Q: What is the target, and where does the binder sit?

A: It is a DUF3081 family protein from Neptunomonas, possibly just one domain of it. The binder, an antibody Fv, covers a site made of a helix and neighbouring strands and loops. All structures and effects on binding here are computed rather than measured, so they may be mistaken.

Q: Here is the target sequence: MDHKLDIQTALQAFFKITQHGEKIGDDYVLDGIRANSSIDGYTVTLKDNNVEVSIFFHNKYSVETSSRGHFNQFLDTLSLINKKDYE

And here is the starting Fv: VH: EVQLVQSGAEVKKPGESLKISCKGSGYTFTDYSIGWVRQMPGKGLEWMGVIIPFFDYIRYSPSFQGQVTISADKSISTAYLQWSSLKASDTAMYYCARSNIFEPLENLFAKLDVWGKGTTVTVSS VL: QSVLTQPPSASGTPGQRVTISCSGSSSNIIGDYFYWYQQLPGTAPKLFIYRNNERPSGVPDRFSGSKSGTSASLAISGLRSEDEADYYCAAYDSSLNAAVFGTGTKVTVL

Predicted complex (target, then binder):
């Protein structure tokens, strides 16, 4: 399924999730989003129950989603994370 | 081939402004952060702050907040460290160093994998 | 300012093992990982250990790191004259939302 992702928004969310999220093993969890970085440091993964996004070096990504509606909700959640103050 | 090329040594008087540069080459600039590290003569390393040019994030160490300005120009793969009014206590070596932005924050700030050679700043009356 | 404490110096003869400690105080909220940097005289620091015990490509395997709680250790086995340098630990401090360096250790080869 071919879905458009704003990589800048996603990496910014990853950064905030690793700052404010709860660390569970190698994962970080914030506001229903689970994030991790691969062992080699070249892949970021963001996911919820319905959507998984992987981001690679050189502005590349992949999306696995159960529906376009779930993907749109996922993107809205990332945007909210980027705007929210977690102090 | 991966390099951070820093601008040349500076000799300044108190009260003058200064902007020093750090140009990344041999890699995709926006895949990395640029951190700045101060080393006063005969002293240890001090983390000053970081910029992530890809999404315009800047963080200063609390002890440097309001003392310097960190910025970048993605179009020329260059980060900057800037003072509006230098003090004699700003005399130091200043390094830039990069970190992979695909790392969690706790690694990103502290894992500085490539360093520039430094810019010496001397501020004297 | 919050720092990681290291002994100011350590020494050994060629072939010996030297260890350098790095510890946070109770006021430091240090992340899971320590980093180590070697600074040869007159040069920029170089990353020698990341994520407590990993070596970048090109760093000899006689350099090793470990962590216990809020403390870390760098070990140099088979000490050589080219190892004479300053060594700094580093970590993320969440209470500051910043990286912090250790106070530095000068290693002398006798």
């Amino acid at each position: 399924m071919d879905h458009k992702l704003d990589i800048q928004t996603a990496l910014q969310a990853f950064f905030k999730i690793t700052q404010h999220g709860e660390k569970i093993g190698d994962d970080y969890v914030l506001d229903g989003i689970r994030a991790n970085s691969s062992i080699d440091g070249y892949t970021v993964t963001l996911k919820d129950n319905n959507v998984e996004v992987s981001i690679f070096f050189h502005n590349k990504y992949s999306v696995e989603t159960s529906s376009r509606g779930h993907f749109n909700q996922f993107l809205d959640t990332l945007s909210l994370i980027n705007k929210k103050d977690y102090e | 081939e991966v390099q951070l090329v820093q601008s040349g040594a500076e000799v300044k008087k108190p009260g003058e402004s200064l902007k020093i540069s750090c140009k990344g080459s041999g890699y995709t600039f926006t895949d990395y952060s640029i951190g700045w590290v101060r080393q006063m003569p005969g002293k240890g390393l001090e983390w000053m702050g970081v910029i992530i040019p890809f999404f315009d994030y800047i963080r200063y160490s609390p002890s440097f907040q309001g003392q310097v300005t960190i910025s970048a120009d993605k179009s020329i793969s260059t980060a900057y460290l800037q003072w509006s009014s230098l003090k004699a206590s700003d005399t130091a070596m200043y390094y830039c160093a990069r970190s992979n932005i695909f790392e969690p924050l706790e690694n990103l700030f502290a894992k500085l994998d490539v360093w520039g050679k430094g810019t010496t700043v001397t501020v004297s009356s | 300012q919050s720092v990681l404490t290291q002994p100011p110096s350590a020494s050994g003869t060629p072939g010996q093992r030297v260890t350098i400690s790095c510890s946070g105080s109770s006021s430091n909220i240090i992340g899971d990982y320590f980093y180590w940097y070697q600074q040869l005289p007159g040069t920029a620091p170089k990353l020698f250990i990341y994520r407590n015990n990993e070596r970048p490509s090109g760093v000899p395997d006689r350099f090793s790191g470990s962590k216990s709680g809020t403390s870390a250790s760098l070990a140099i086995s088979g000490l050589r004259s080219e190892d004479e340098a300053d060594y700094y630990c580093a970590a993320y401090d969440s209470s500051l939302n910043a990286a912090v360096f250790g106070t530095g250790t000068k290693v002398t080869v006798l």

How are residues identified?

A: H: and L: mark the heavy and light chains, each numbered sequentially rather than by an antibody scheme. Residues without a prefix belong to the target. Each step is compared with the reference, the best design so far, which is initially the starting Fv.

Q: What does H:I52T do in CDR-H2?

A: It is expected to reduce affinity. H:Ile52 packs against Phe15 on the target helix, while threonine makes no lasting contact, and H:Phe109 also loses Phe15. The smaller, more polar side chain probably covers this aromatic ring poorly. The reference stays.

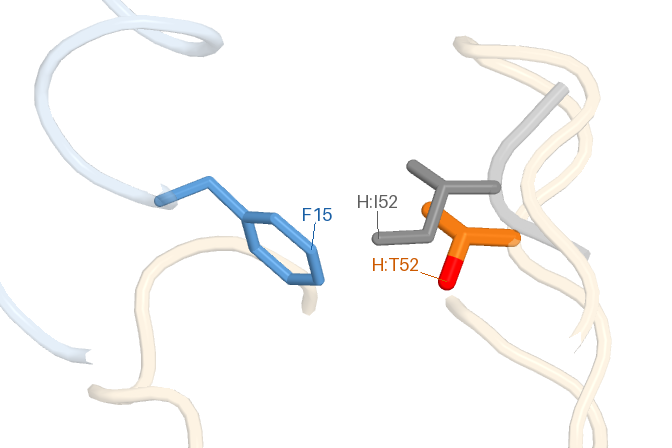
H:I52T beside target Phe15, with the old side chain gray, the new one orange and target residues blue. These views use one predicted model apiece and draw its polar contacts as dashes; the text counts only contacts that most of the models share.

Q: What about H:D31E + H:F102A, in CDR-H1 and CDR-H3?

A: Predicted affinity is far lower, and the variant cannot be placed reliably on the target. In the reference, H:Asp31 touches Phe57, and H:Phe102 nestles among Leu11, Thr43, Val44, Ile55, Phe56 and Phe57. Alanine would leave that largely hydrophobic pocket unfilled, a plausible cause, though the two mutations are not separated.

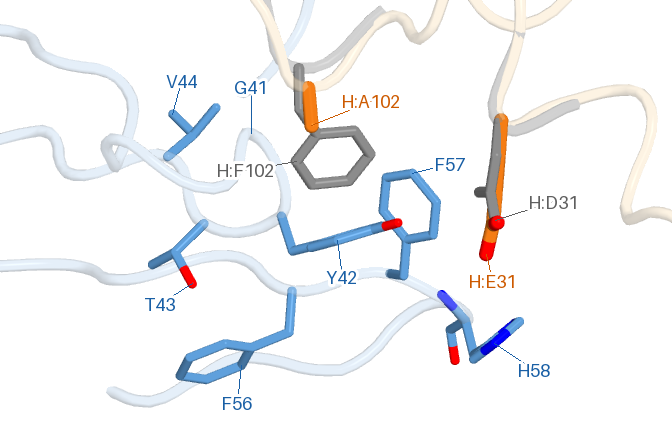
H:D31E + H:F102A overlaid on the reference pose, near Val44, Phe56 and Phe57.

Q: And H:F55I in CDR-H2?

A: This variant is predicted to bind more weakly. H:Phe55 lies along the helix against Gln8, Leu11, Gln12 and Phe15. Isoleucine keeps these except Leu11, and H:Phe102 loses its backbone hydrogen bond to Ser37. The broad ring seems to fit here better than a branched chain.

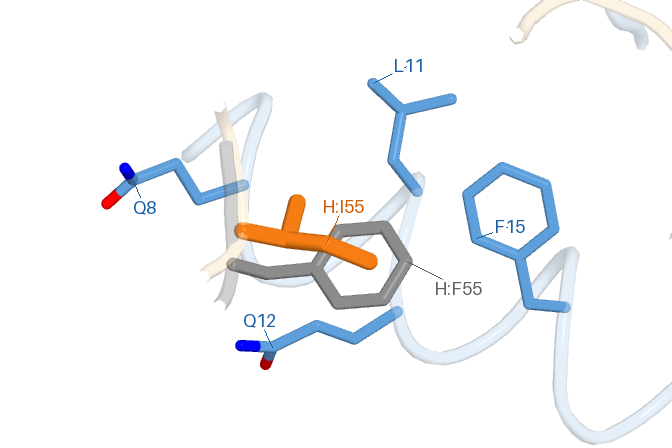
H:F55I with Gln8, Leu11, Gln12 and Phe15.

Q: How does H:T28V + H:P104K, in CDR-H1 and CDR-H3, compare?

A: The pair is expected to reduce affinity sharply. Valine lacks the hydroxyl for H:Thr28's hydrogen bond to His58. Lysine trades H:Pro104's packing on Thr18, Tyr28 and Ser37 for a salt bridge and hydrogen bond with Asp26. Nearby, H:Leu105 and H:Glu106 lose hydrogen bonds to Thr18 and Tyr28, suggesting a disturbed loop, although either mutation could contribute.

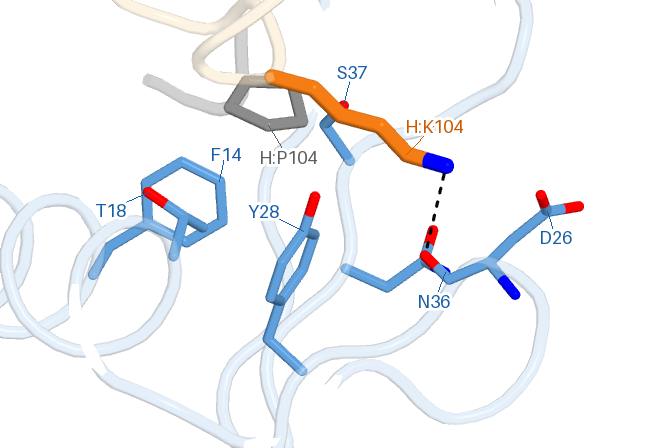
H:P104K with Thr18, Asp26, Tyr28 and Ser37.

Q: What happens with L:N97Y in CDR-L3?

A: Predicted affinity is much lower. L:Asn97 only grazes Gln19, whereas the tyrosine packs against Phe14, Thr18, Tyr28 and Ser37 and hydrogen-bonds to the Ser37 backbone. However, the Fv adopts a different pose, with the tyrosine on the patch H:Pro104 occupies in the reference. These contacts belong to another arrangement and do not simply add to the old ones.

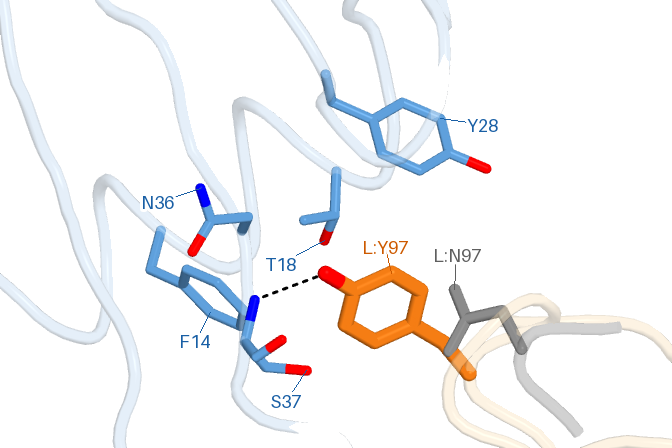
L:N97Y near Phe14, Thr18, Tyr28 and Ser37, with the reference overlaid on the variant's pose.

Q: What comes of H:L108P in CDR-H3?

A: The design is predicted to bind much more weakly, and no dependable pose emerges. H:Leu108 normally rests on Phe15. Proline restricts the backbone and removes an amide hydrogen, so it may distort the loop as well as removing the leucine's contact.

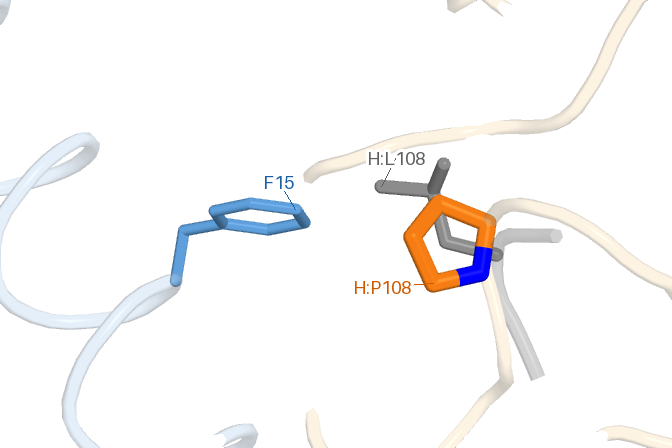
H:L108P overlaid on the reference pose, beside Phe15.

Q: And if H:Y32L, in CDR-H1, is combined with L:N97Y?

A: The combination is expected to reduce affinity. Leucine loses H:Tyr32's packing on Phe57, and this time L:Tyr97 has no consistent target contact. H:Asp31 also leaves Phe57, and H:Thr28 loses its bond to His58. CDR-H1 appears to loosen despite new contacts elsewhere, but the leucine's own effect is not isolated.

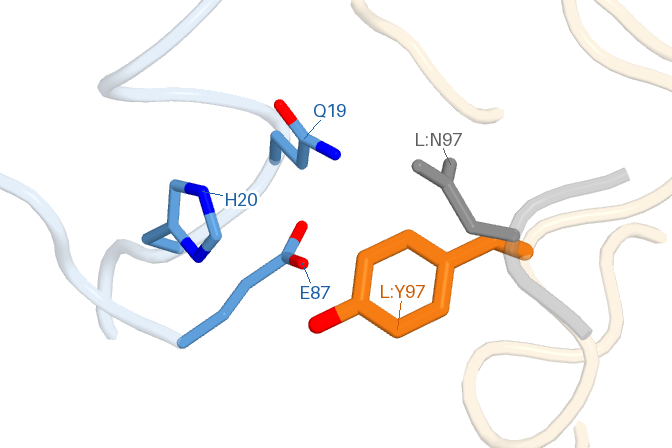
L:N97Y with Gln19, His20 and Glu87.

Q: What does H:P104R do by itself?

A: Predicted affinity is far lower. Arginine forms a salt bridge with Asp26 and hydrogen bonds to the Asp26 and Ser37 backbones, but gives up proline's packing on Thr18, Tyr28 and Ser37. As with lysine, H:Phe102 loses Thr43. Proline's compact fit and hold on the loop's shape probably matter more than the added polar bonds.

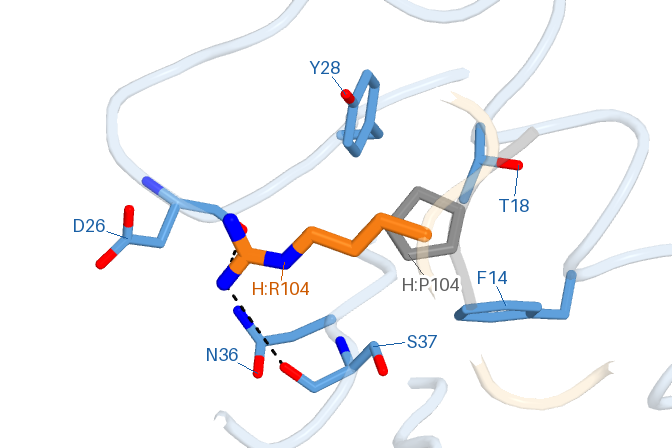
H:P104R with Thr18, Asp26, Tyr28 and Ser37.

Q: How about H:F102L + H:P104Y?

A: This variant is predicted to bind far more weakly. Leucine stays in the pocket and touches Tyr42, but misses Thr43 and Ile55. Tyrosine packs on Phe14, Tyr28, Asn36 and Ser37 and adds hydrogen bonds, while losing Thr18. A less filled pocket and the loss of proline could both contribute, so the extra contacts alone are a poor guide.

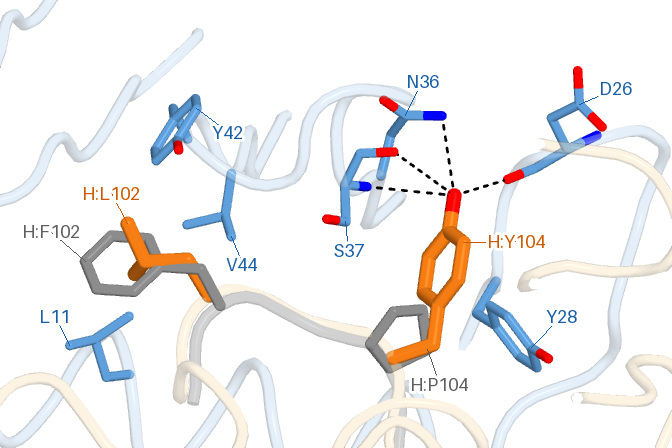
H:F102L + H:P104Y with Leu11, Tyr28, Asn36, Ser37, Tyr42 and Val44.

Q: What is the effect of H:D31S + H:I52P?

A: They are expected to reduce affinity greatly, and the Fv's placement becomes uncertain. The original residues touch Phe57 and Phe15, respectively. Serine offers little packing surface and proline may reshape CDR-H2, but without a reliable pose the cause remains open.

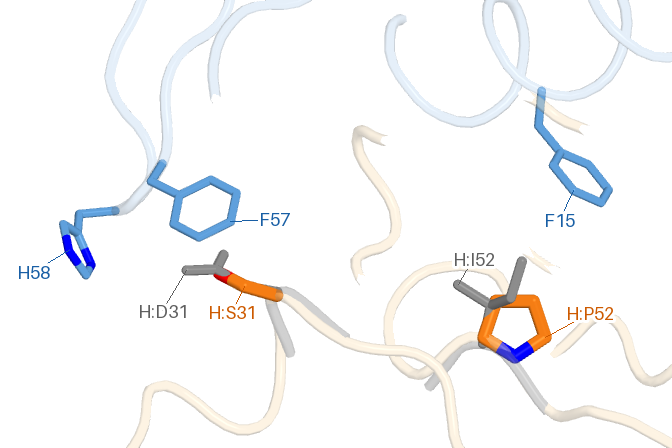
H:D31S + H:I52P overlaid on the reference pose, near Phe15, Phe57 and His58.

Q: What about H:D31Y?

A: It is expected to enhance affinity. Tyrosine keeps the contact with Phe57 and adds a hydrogen bond to Asn59. A ring with a polar tip plausibly suits this loop better than a short, charged aspartate. Elsewhere, H:Phe54 gains a backbone hydrogen bond to Gln8 and H:Phe102 reaches Tyr42, while some contacts go, including H:Thr28's bond to His58. This becomes the reference.

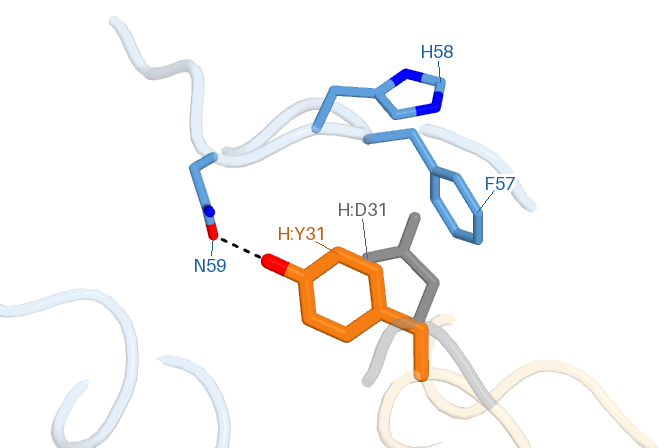
H:D31Y with Phe57, His58 and Asn59.

Q: From that reference, what does L:R51V + L:E54L do in CDR-L2?

A: Predicted affinity is about the same. L:Arg51 hydrogen-bonds to the Ser38 backbone, and both original residues touch Ile39. Neither replacement keeps a regular contact, which suggests these interactions are dispensable, at least when both charges go together. The pair is not carried forward.

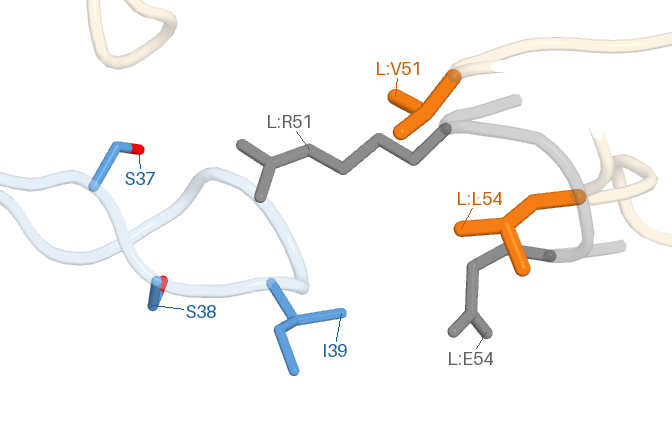
L:R51V + L:E54L with Ser37, Ser38 and Ile39.

Q: And L:R51Q alone?

A: The design is predicted to bind more weakly. Glutamine loses Ser38 and Ile39, but so does valine in the previous step, so that cannot be the whole explanation. Here CDR-H3 contacts also shift, with H:Glu106 losing its salt bridge to Lys23 and H:Asn100 leaving Phe57. The effect may be indirect.

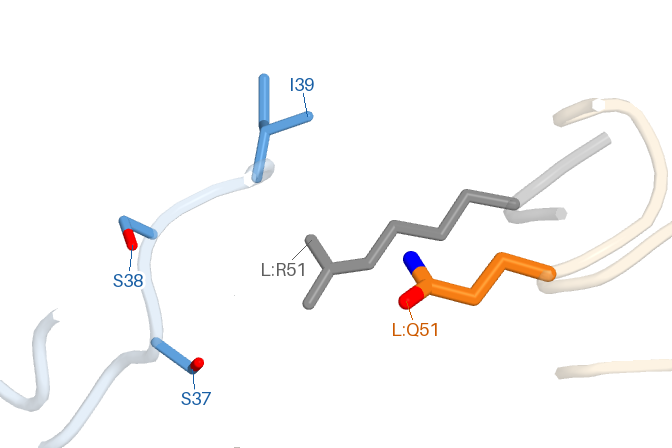
L:R51Q with Ser37, Ser38 and Ile39.

Q: How does H:F54L + L:Y33F, in CDR-H2 and CDR-L1, fare?

A: Predicted affinity is higher. Leucine preserves H:Phe54's packing on Gln8 and Leu11 and its backbone hydrogen bond to Gln8, so a ring seems unnecessary there. L:Phe33 gives up the tyrosine's hydrogen bond to Asp26 and only brushes Lys23, while H:Phe55 loses Leu11. The contacts do not explain the gain, and neither mutation can be credited alone. Both join H:D31Y in the new reference.

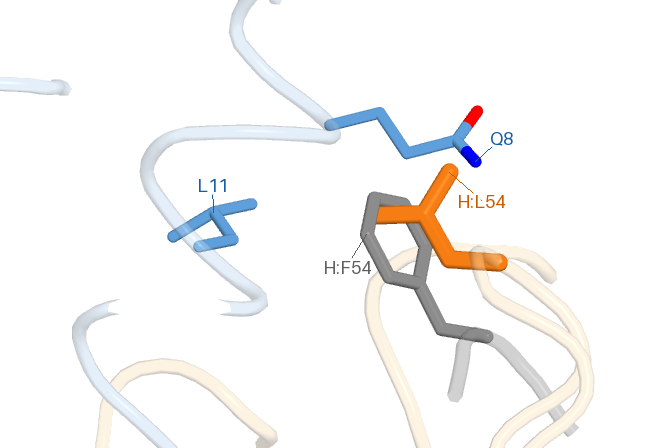
H:F54L with Gln8 and Leu11.

Q: What does H:N100M do in CDR-H3?

A: It is expected to reduce affinity substantially. Methionine still packs on Phe57 but cannot make H:Asn100's hydrogen bond to the Gly41 backbone. H:Pro104 also loses Ser37, H:Leu105 loses Thr18 and H:Leu54 loses Leu11. The small amide may help seat the whole loop.

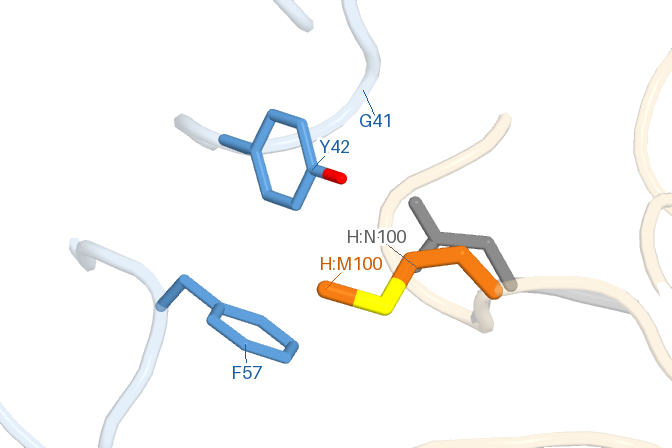
H:N100M with Gly41, Tyr42 and Phe57.

Q: What about H:F102Y + H:L108Y?

A: The variant is predicted to bind much more weakly. H:Tyr102 hydrogen-bonds to the Phe56 backbone, but loses Tyr42, Thr43 and the backbone bond to Ser37. H:Tyr108 packs on Phe15, which leucine only skims in this reference. The pocket may accommodate a hydroxyl poorly, though added bulk at H:108 could also displace the loop.

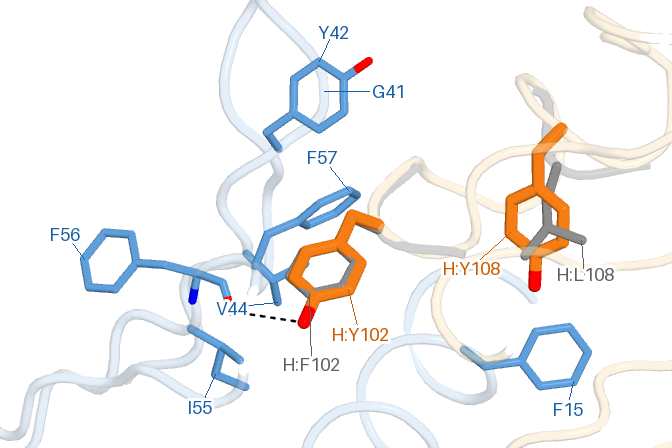
H:F102Y + H:L108Y with Phe15, Tyr42, Val44, Phe56 and Phe57.

Q: And H:Y31F + H:Y57F, in CDR-H1 and CDR-H2?

A: Predicted affinity is lower. Both rings keep their packing, H:Phe31 on Leu11 and Phe57, and H:Phe57 on Phe15. H:Phe31 touches Asn59 but cannot form the tyrosine's hydrogen bond to its backbone. That loss is a likely reason, although both hydroxyls are removed together.

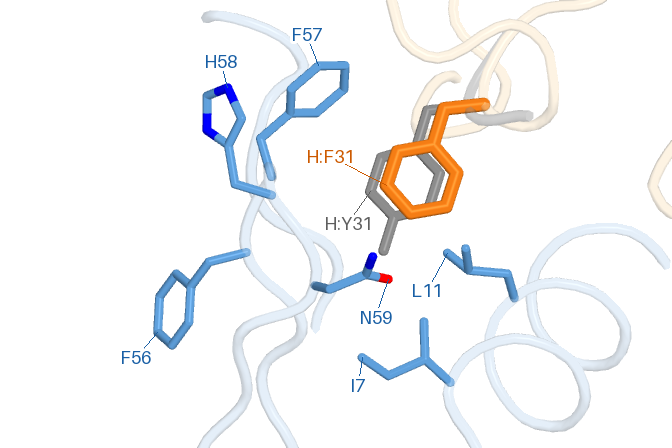
H:Y31F with Leu11, Phe57 and Asn59.

Q: What does H:F102L do on its own?

A: It is expected to reduce affinity considerably. Leucine retains the backbone bond to Ser37 and most of the packing, but loses Thr43 and Ile55, as it does when paired with H:P104Y. Hydrophobicity alone seems insufficient, and the pocket apparently needs the ring's size and shape. The reference stays.

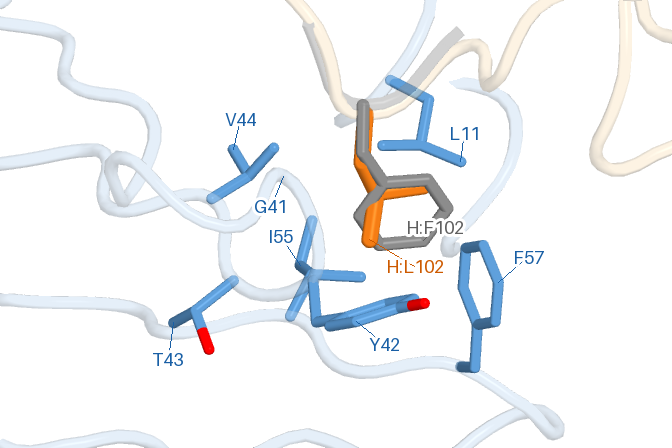
H:F102L with Leu11, Tyr42, Thr43, Val44, Ile55 and Phe57.

Q: Which design is best overall?

A: The one carrying H:D31Y + H:F54L + L:Y33F. It is predicted to bind more tightly than the starting Fv, and its interface is modelled with confidence.

Its sequence is: VH: EVQLVQSGAEVKKPGESLKISCKGSGYTFTYYSIGWVRQMPGKGLEWMGVIIPLFDYIRYSPSFQGQVTISADKSISTAYLQWSSLKASDTAMYYCARSNIFEPLENLFAKLDVWGKGTTVTVSS VL: QSVLTQPPSASGTPGQRVTISCSGSSSNIIGDFFYWYQQLPGTAPKLFIYRNNERPSGVPDRFSGSKSGTSASLAISGLRSEDEADYYCAAYDSSLNAAVFGTGTKVTVL

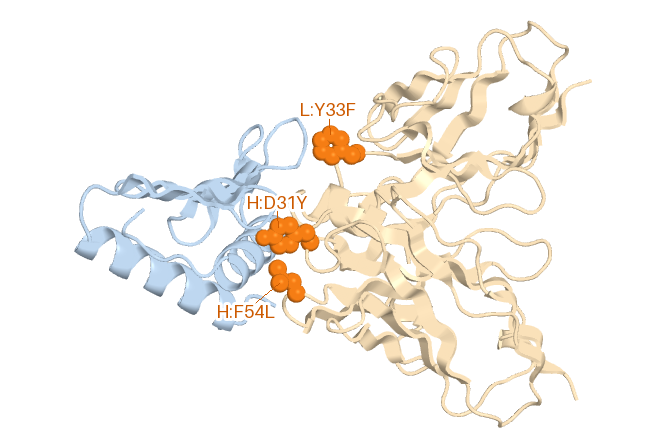
The final complex, with the target pale blue, the binder pale orange and side chains that differ from the start shown as orange spheres.

Q: What does this target want from a binder?

A: The predictions favor an interface carried by the heavy chain. In CDR-H3, that means phenylalanine at H:102 in the pocket around Leu11, Val44 and Ile55, a small amide at H:100 bonding to the Gly41 backbone, and compact proline at H:104 against Thr18, Tyr28 and Ser37.

Along the helix, they favor hydrophobic cover for Phe15 from H:Ile52 and the ring of H:Phe55, while leucine suffices at H:54. Beside Phe57, they favor tyrosine at H:31, whose hydroxyl reaches Asn59, with H:Tyr32 retained. H:Leu105 and H:Phe109 also cover Phe15, and H:Glu106 and L:Asp32 pair with Lys23, though no step tests those four.

The predictions argue against shrinking H:102, swapping H:Pro104 for a long charged side chain, removing the amide at H:100, or placing proline at H:108 or tyrosine at L:97. New contacts rarely seem to pay when they unsettle the fit of CDR-H3.